Designing an antibody Fv against an XRE-family HTH transcriptional regulator from Methylorubrum

Target sequence: MELTQAEVIERLKSRVAERVSQQAVAVEAGVSPQHLNDVLHGKRDIGPAMLALLGVQRDVRFVAAEALS

Starting binder, heavy (H:) and light (L:) chains, each numbered sequentially: VH: EVQLVESGGDLVKPGGSLKLSCAASGFPIEVYAMSWVRQTPDKRLEWVATINAEEDPTYYPDTVKGRFTISRDNAKNTLYLQMSSLKSEDTAMYYCTRNPLGLLPSPKNGAYWGQGTSVTVSS VL: NIMMTQSPSSLAVSAGEKVTMNCKSSQSVSLGSNGKYFLAWYQQKPGQSPKLLIYWASTRHSGVPDRFTGSGSGTDFTLTISSVQTEDLAVYYCHQLDLNFRSTFGGGTKLEIK

Computed backbone of the complex, before any changes:
């Protein structure tokens, strides 16, 4: 199943909203509370620690530019 | 398979320096918080350093703060502990660990400990 | 700093007996996002590295026999071995992680088999 970046961020927001403490979510992921806050507010791109917490894998694909006509 | 292998332990004199290494395999070390924990001759376990995932901050107890520096090289998948101003009470077996409280429920989320590397600080 | 005190420091029992050991923290152990405690129990057999037995205070790690049971809340936690086996000879450590990334181990309980 493919997810957009917006859908991944919404899953992270839902986990934080359902949890007892945002600080606890950060510790569980092995990042600072500021790091988590920056991801939630779009100041920082979501990284591999938060993706691992969510059970999400990033899949990168390359598309040939010549197909733009 | 997750594996952690420590090296660099030695006999050093008080005031000396030593750099420990921990070669990790089976996972990328930048994804998880990583720690050093030592076991003193009386068998007590003491946490001595943590480096968070993704180049986040490092943490130390007061007993080693200012003397020890944890770091990692993501390209080599290797964790380090630089120790300086060594004291006799730093004598211990030093373990590299992946923090189990990084807390994804899977076989890869368990606590992983290396075999340890021995540091003796003696005149 | 949160202190972790384990009791007893050592004990010796016959195989098949029930063992209970205690871990007391100087402050309430932190709760994770799932409402469970950031508290773990480790087993260290002679000549080996510590191995995780219990996390979230009461959840057995994969492969841990069901004779090992963790329980407790707040500041008082216990590890119970319902019927001790000879291979359970080890030192057992409790461990907490707080929300400031500080980690503390108890002093250990040495279990010997008569």
């Amino acid at each position: 199943m493919e997810l957009t970046q917006a859908e991944v961020i919404e899953r992270l927001k839902s986990r934080v909203a359902e949890r007892v403490s945002q600080q606890a979510v950060a510790v569980e992921a092995g990042v600072s509370p500021q790091h988590l806050n920056d991801v939630l507010h779009g100041k920082r791109d979501i990284g591999p620690a938060m993706l691992a917490l969510l059970g999400v894998q990033r899949d990168v694909r390359f598309v040939a530019a010549e197909a733009l006509s | 398979e997750v594996q952690l292998v420590e090296s660099g332990g030695d006999l050093v004199k008080p005031g000396g320096s030593l750099k420990l290494s921990c070669a990790a395999s089976g996972f990328p070390i930048e994804v998880y918080a990583m720690s050093w924990v030592r076991q003193t001759p009386d068998k007590r376990l003491e946490w001595v350093a943590t480096i968070n995932a993704e180049e986040d901050p490092t943490y130390y107890p007061d007993t080693v703060k200012g003397r020890f520096t944890i770091s990692r090289d993501n390209a080599k998948n290797t964790l380090y502990l630089q120790m300086s101003s060594l004291k006799s009470e730093d004598t211990a077996m030093y373990y590299c660990t992946r923090n189990p409280l990084g807390l994804l429920p899977s076989p890869k989320n368990g606590a992983y400990w290396g075999q340890g590397t021995s540091v003796t600080v003696s005149s | 700093n949160i202190m972790m005190t384990q009791s007893p420091s050592s004990l010796a029992v016959s195989a098949g007996e029930k063992v209970t050991m205690n871990c007391k923290s100087s402050q309430s152990v932190s709760l994770g996002s799932n409402g469970k405690y950031f508290l773990a129990w480790y087993q260290q057999k002679p000549g080996q590295s510590p191995k995780l037995l219990i996390y979230w205070a009461s959840t057995r790690h994969s492969g841990v026999p069901d004779r090992f049971t963790g329980s407790g809340s707040g500041t008082d936690f216990t590890l119970t071995i319902s019927s001790v086996q000879t291979e359970d000879l080890a030192v057992y450590y409790c461990h907490q992680l707080d929300l400031n990334f500080r980690s503390t181990f108890g002093g250990g309980t040495k279990l010997e088999i008569k």

All structures and outcomes here are computed predictions, untested by experiment.

Does the H:L103M and L:F38Y variant gain or lose predicted affinity compared with its parent, the best design so far?

Prediction: It loses affinity. H:L103 rests against the target's E28 (target residues carry no prefix), which methionine only grazes. Tyrosine keeps the ring's contacts with V27 and E28 and adds hydrogen bonds to E28 and the A24 backbone, but L:L97 leaves V27. Lost packing may outweigh the new bonds, though neither swap can be blamed individually.

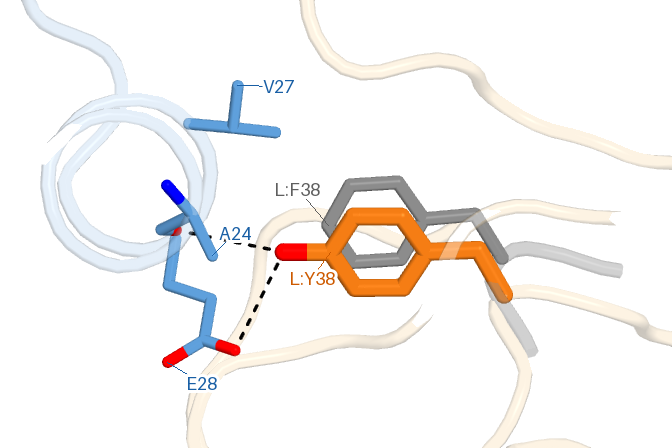
L:F38Y beside target A24, V27 and E28, with the old side chain gray, the new one orange and target residues blue. Here and below, any dashes link polar atoms that lie close in one sampled model; the text counts only contacts that most of the models share.

In which direction, if any, does L:G32P move predicted binding?

Prediction: There is no clear change. Glycine in this CDR-L1 position only brushes A24 and E28. Proline forms a backbone hydrogen bond with V20, while neighboring L:S33 gives up its bonds to E28 for one to the E18 backbone. The exchange seems roughly even, and the parent stays.

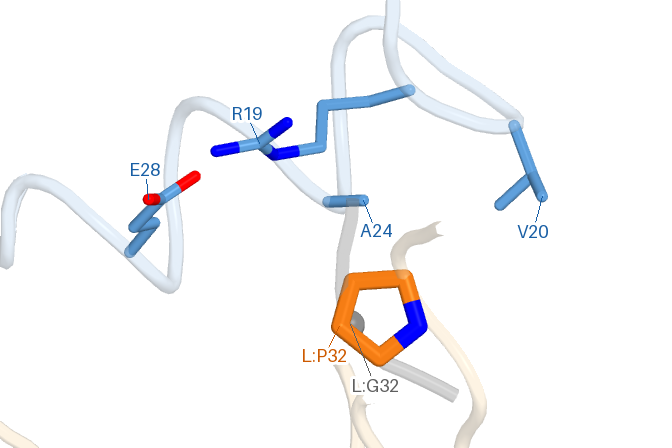
L:G32P with target R19, V20, A24 and E28.

Would H:P57L with H:L103R strengthen the binder's modelled grip?

Prediction: No, binding stays roughly where it was. Leucine loses most of proline's contact with S32, although H:E55 now hydrogen-bonds there. Arginine, in CDR-H3, trades packing on E28 for contact with A29 and a bond to its backbone. These changes may offset one another, and neither swap is kept.

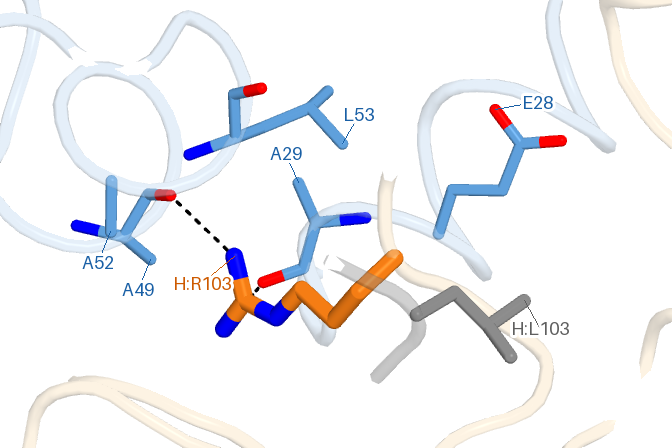
H:L103R with target E28, A29, A49, A52 and L53.

A colleague asks whether H:P57E with H:Y59Q is expected to bind more poorly than the parent. What would you say?

Prediction: No, it binds more strongly. Both positions lie in CDR-H2, near the target's S32. Glutamate only skims S32 where proline packed against it, glutamine loses tyrosine's faint touch, and H:N52 leaves G30. The contacts do not explain the gain, and neither swap can take sole credit. Both pass into the new parent.

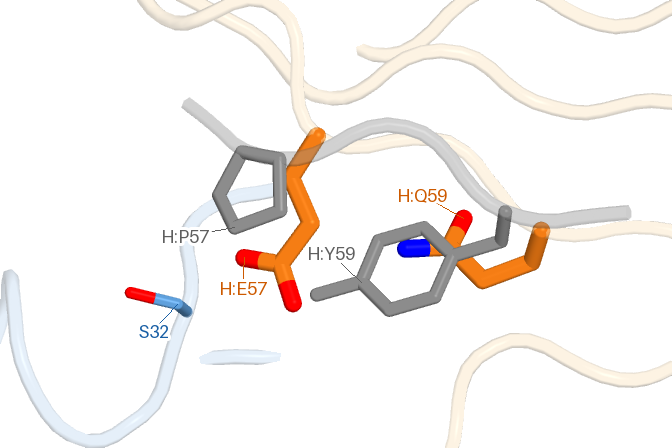
H:P57E and H:Y59Q near target S32.

Does H:E54L with H:E55Q weaken or strengthen the predicted association?

Prediction: It weakens it greatly, and the variant cannot be placed reliably on the target. In the parent, H:E54 lies against H35, G47, P48 and A49 and hydrogen-bonds to the A49 backbone. H:E55 bonds to H35 and forms a salt bridge with R44. Leucine's side chain cannot hydrogen-bond and glutamine has no charge, so the pair probably removes a polar anchor.

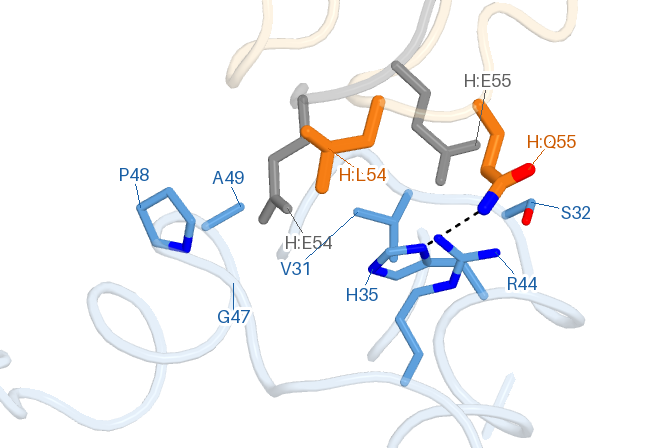
H:E54L and H:E55Q with target H35, R44, G47, P48 and A49.

Is predicted affinity gained or lost with H:A53N and H:E54D?

Prediction: It is lost, by a wide margin, again without a dependable binding position. The backbone of H:A53 bonds to that of G30, an approach that asparagine might crowd. Aspartate keeps the charge of H:E54 but is a carbon shorter and may not reach A49. Either swap could contribute.

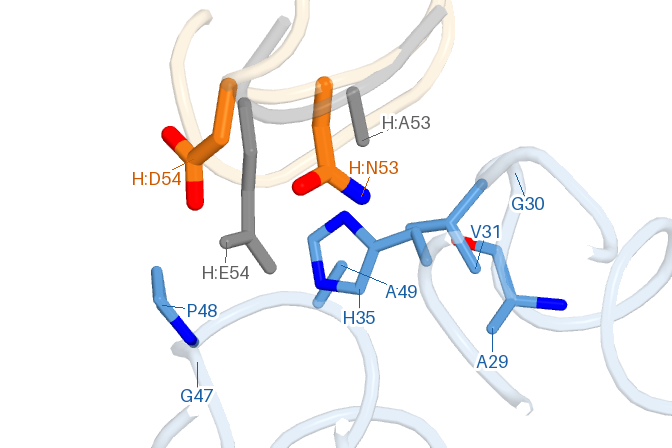
H:E54D and H:A53N, with the variant laid onto the earlier design's pose, near target G30, H35, P48 and A49.

Which way does modelled binding go with H:L103E and L:L31F?

Prediction: Downward; binding deteriorates. H:L103 has no lasting target contact in this parent, and glutamate brings a negative charge near the acidic E28. Phenylalanine settles against R19 and A24, where leucine only grazed A24. However, L:S33 loses its bonds to E28 and H:L104 leaves L53. Charge repulsion or a displaced loop could be responsible.

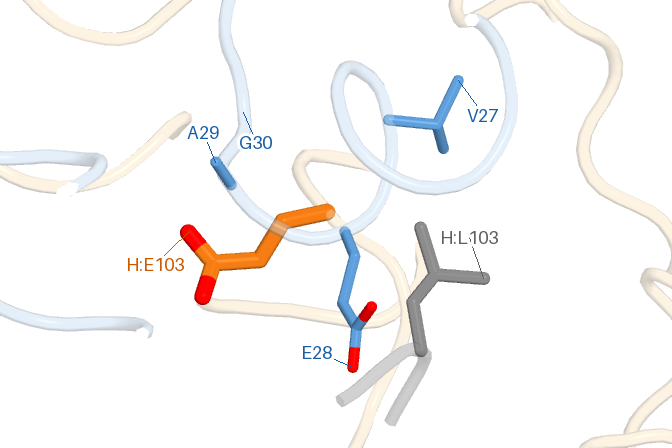
H:L103E, with the old binder laid onto the new pose, near target V27, E28, A29 and G30.

Would H:V31L tighten the predicted hold on the target?

Prediction: No, it loosens it. This CDR-H1 residue sits against P48 as either valine or leucine, so the extra carbon finds no new partner, while H:L104 loses contact with L53. The longer side chain may nudge the heavy chain out of its fit.

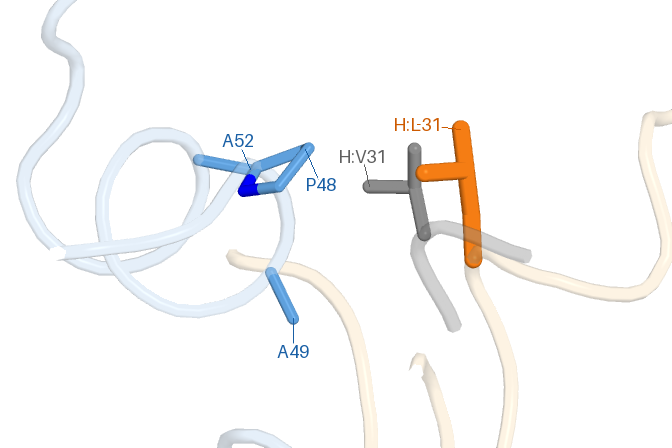
H:V31L with target P48, A49 and A52.

Suppose your colleague wonders whether H:E54P is modelled to bind less well than the parent. Is it?

Prediction: Yes, far less well. Proline keeps only the contact with H35, giving up G47, P48 and the bond to A49, and a new touch between H:A33 and G30 does not compensate. This lone swap shows that the position matters in itself. Glutamate's reach and hydrogen bonding are the likely reasons, though proline may also distort the loop.

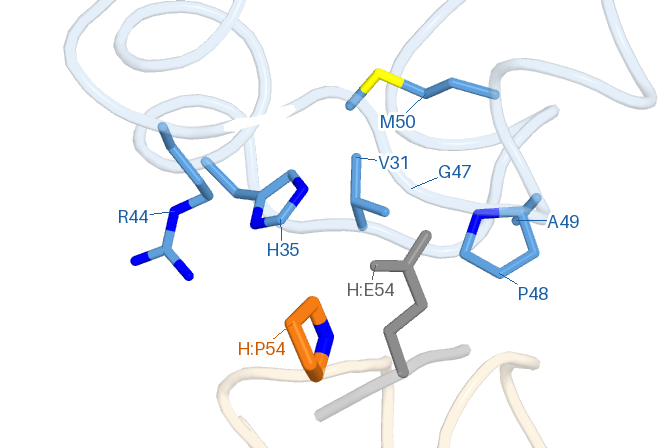
H:E54P with target H35, G47, P48 and A49.

Does H:L103I make the computed association weaker or stronger?

Prediction: Neither. Isoleucine just brushes E28, where leucine had no lasting contact, so this position seems to contribute little. H:N52 regains G30 and H:L104 leaves L53, which shows that losing L53 does not always carry a net cost. The parent stays.

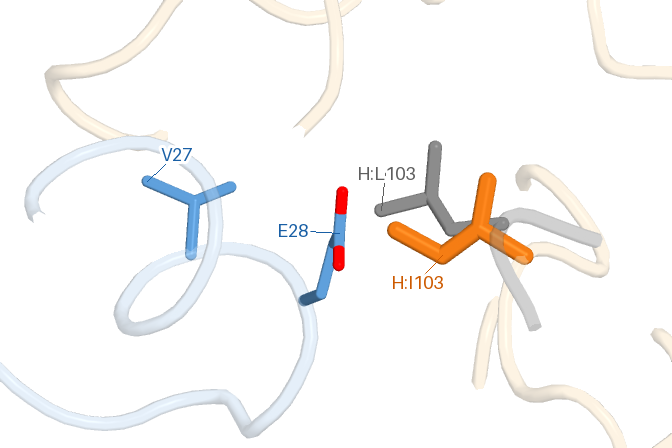
H:L103I with target V27 and E28.

With H:V31S and H:E54D, does predicted affinity rise or fall?

Prediction: It falls. Serine still meets P48, with less nonpolar surface to offer. Aspartate hydrogen-bonds to H35 and touches target V31, but misses G47, P48 and A49, suggesting that charge cannot substitute for length. The drop is milder than when H:E54D came with H:A53N, hinting that asparagine added to that loss.

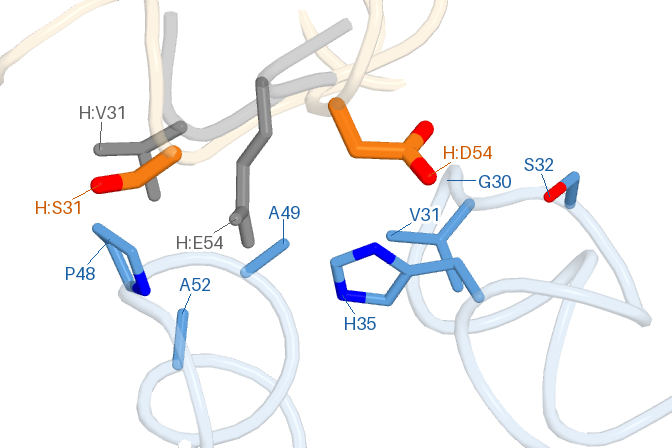
H:E54D and H:V31S with target V31, H35, P48 and A49.

In what direction do L:L31T and L:F38G shift predicted binding?

Prediction: Downward. Threonine, like leucine before it, makes only glancing contact. Glycine removes the ring that covered V27 and E28 and leaves no lasting contact there. Elsewhere, H:E55 loses its hydrogen bond to H35, L:S33 its backbone bond to E28, and H:L104 its contact with L53. The missing ring is a plausible cause, though the swaps are not tested apart.

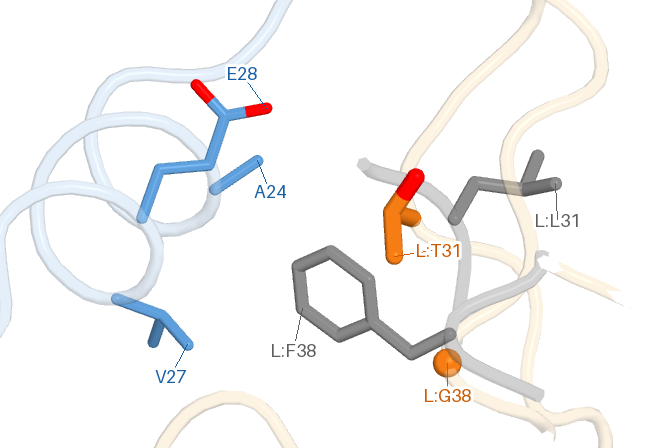
L:F38G and L:L31T with target A24, V27 and E28.

Would H:V31L together with L:L31E give a firmer modelled grip?

Prediction: No, the grip weakens. The heavy-chain leucine again meets only P48, the light-chain glutamate skims A24 as its predecessor did, and L:W56 comes away from E28. Since H:V31L is unfavorable alone, it could account for the result, leaving the effect of L:L31E uncertain.

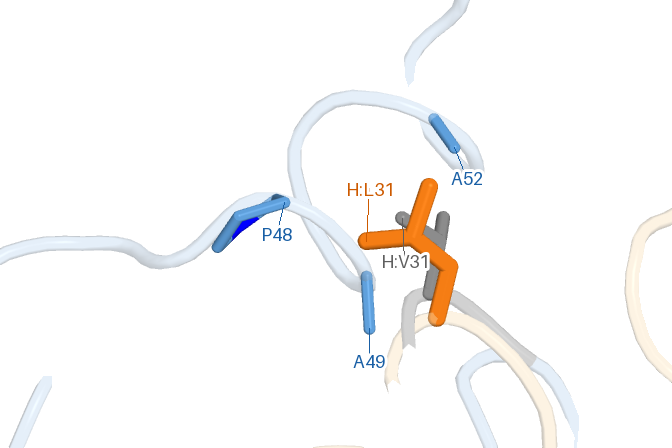
H:V31L beside target P48, A49 and A52.

Your colleague asks whether L:F38M with L:F101L is expected to bind more weakly than the parent. What is your opinion?

Prediction: Yes, binding is weaker. Both replacements still touch V27, but methionine drops E28, and leucine, in CDR-L3, drops G30 and V31. L:L97 also leaves V27 and L:W56 leaves E28, despite new contacts for L:S33 and H:E30. Broad aromatic rings probably cover this patch better than aliphatic chains do.

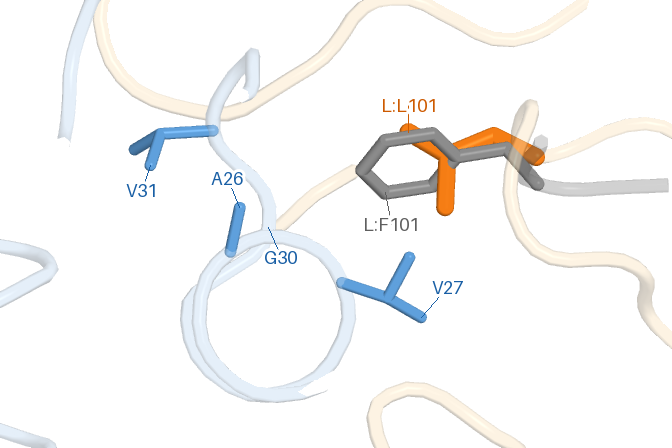
L:F101L with target A26, V27, G30 and V31.

Does L:G32L weaken or strengthen the predicted association?

Prediction: It strengthens it. Where glycine scarcely met the target, leucine packs against R19, A24 and E28 and forms a backbone bond with V20. L:L31 gains V20, L:F38 shifts from E28 to A24, and L:S33 loses its bonds to E28. Proline here also gained the V20 bond and lost those to E28, without improving on its parent, so leucine's added packing probably makes the difference. The swap is kept.

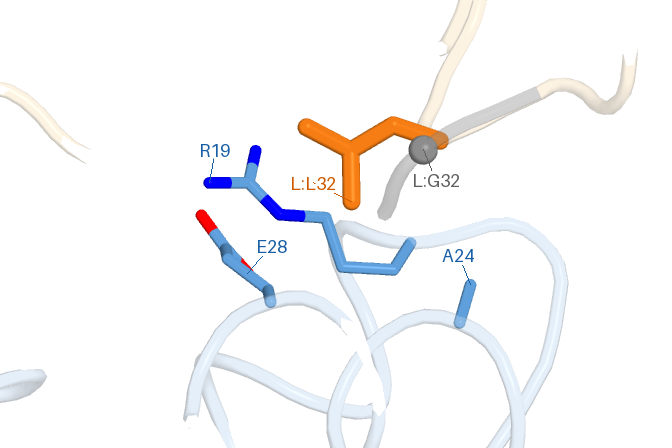
L:G32L with target R19, A24 and E28.

The best design overall carries H:P57E, H:Y59Q and L:G32L. It is predicted to bind far better than the start, with moderate confidence in the modelled interface.

Final sequence: VH: EVQLVESGGDLVKPGGSLKLSCAASGFPIEVYAMSWVRQTPDKRLEWVATINAEEDETQYPDTVKGRFTISRDNAKNTLYLQMSSLKSEDTAMYYCTRNPLGLLPSPKNGAYWGQGTSVTVSS VL: NIMMTQSPSSLAVSAGEKVTMNCKSSQSVSLLSNGKYFLAWYQQKPGQSPKLLIYWASTRHSGVPDRFTGSGSGTDFTLTISSVQTEDLAVYYCHQLDLNFRSTFGGGTKLEIK

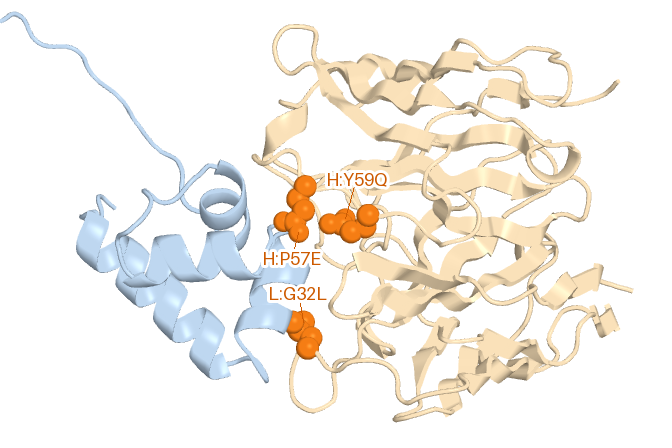
The final complex, with the target pale blue, the binder pale orange and side chains that differ from the start as orange spheres.

For this target, the predictions favor an acidic anchor in CDR-H2: a full-length glutamate at H:54 reaching the A49 backbone, with H:E55 facing H35 and R44. Nearby, they favor keeping the small H:A53 against G30 and the compact H:V31 against P48. H:E57 and H:Q59 help as a pair, for reasons the contacts leave open.

On the light chain, the predictions favor nonpolar cover: phenylalanines at L:38 and L:101 around V27, alongside L:L97 and L:L99, and leucine at L:32 against R19, A24 and E28. H:103 tolerates isoleucine but shows no gain. The swaps to avoid are those that replace H:E54, lengthen H:V31 or remove the light-chain rings, although the evidence for the rings comes only from paired swaps.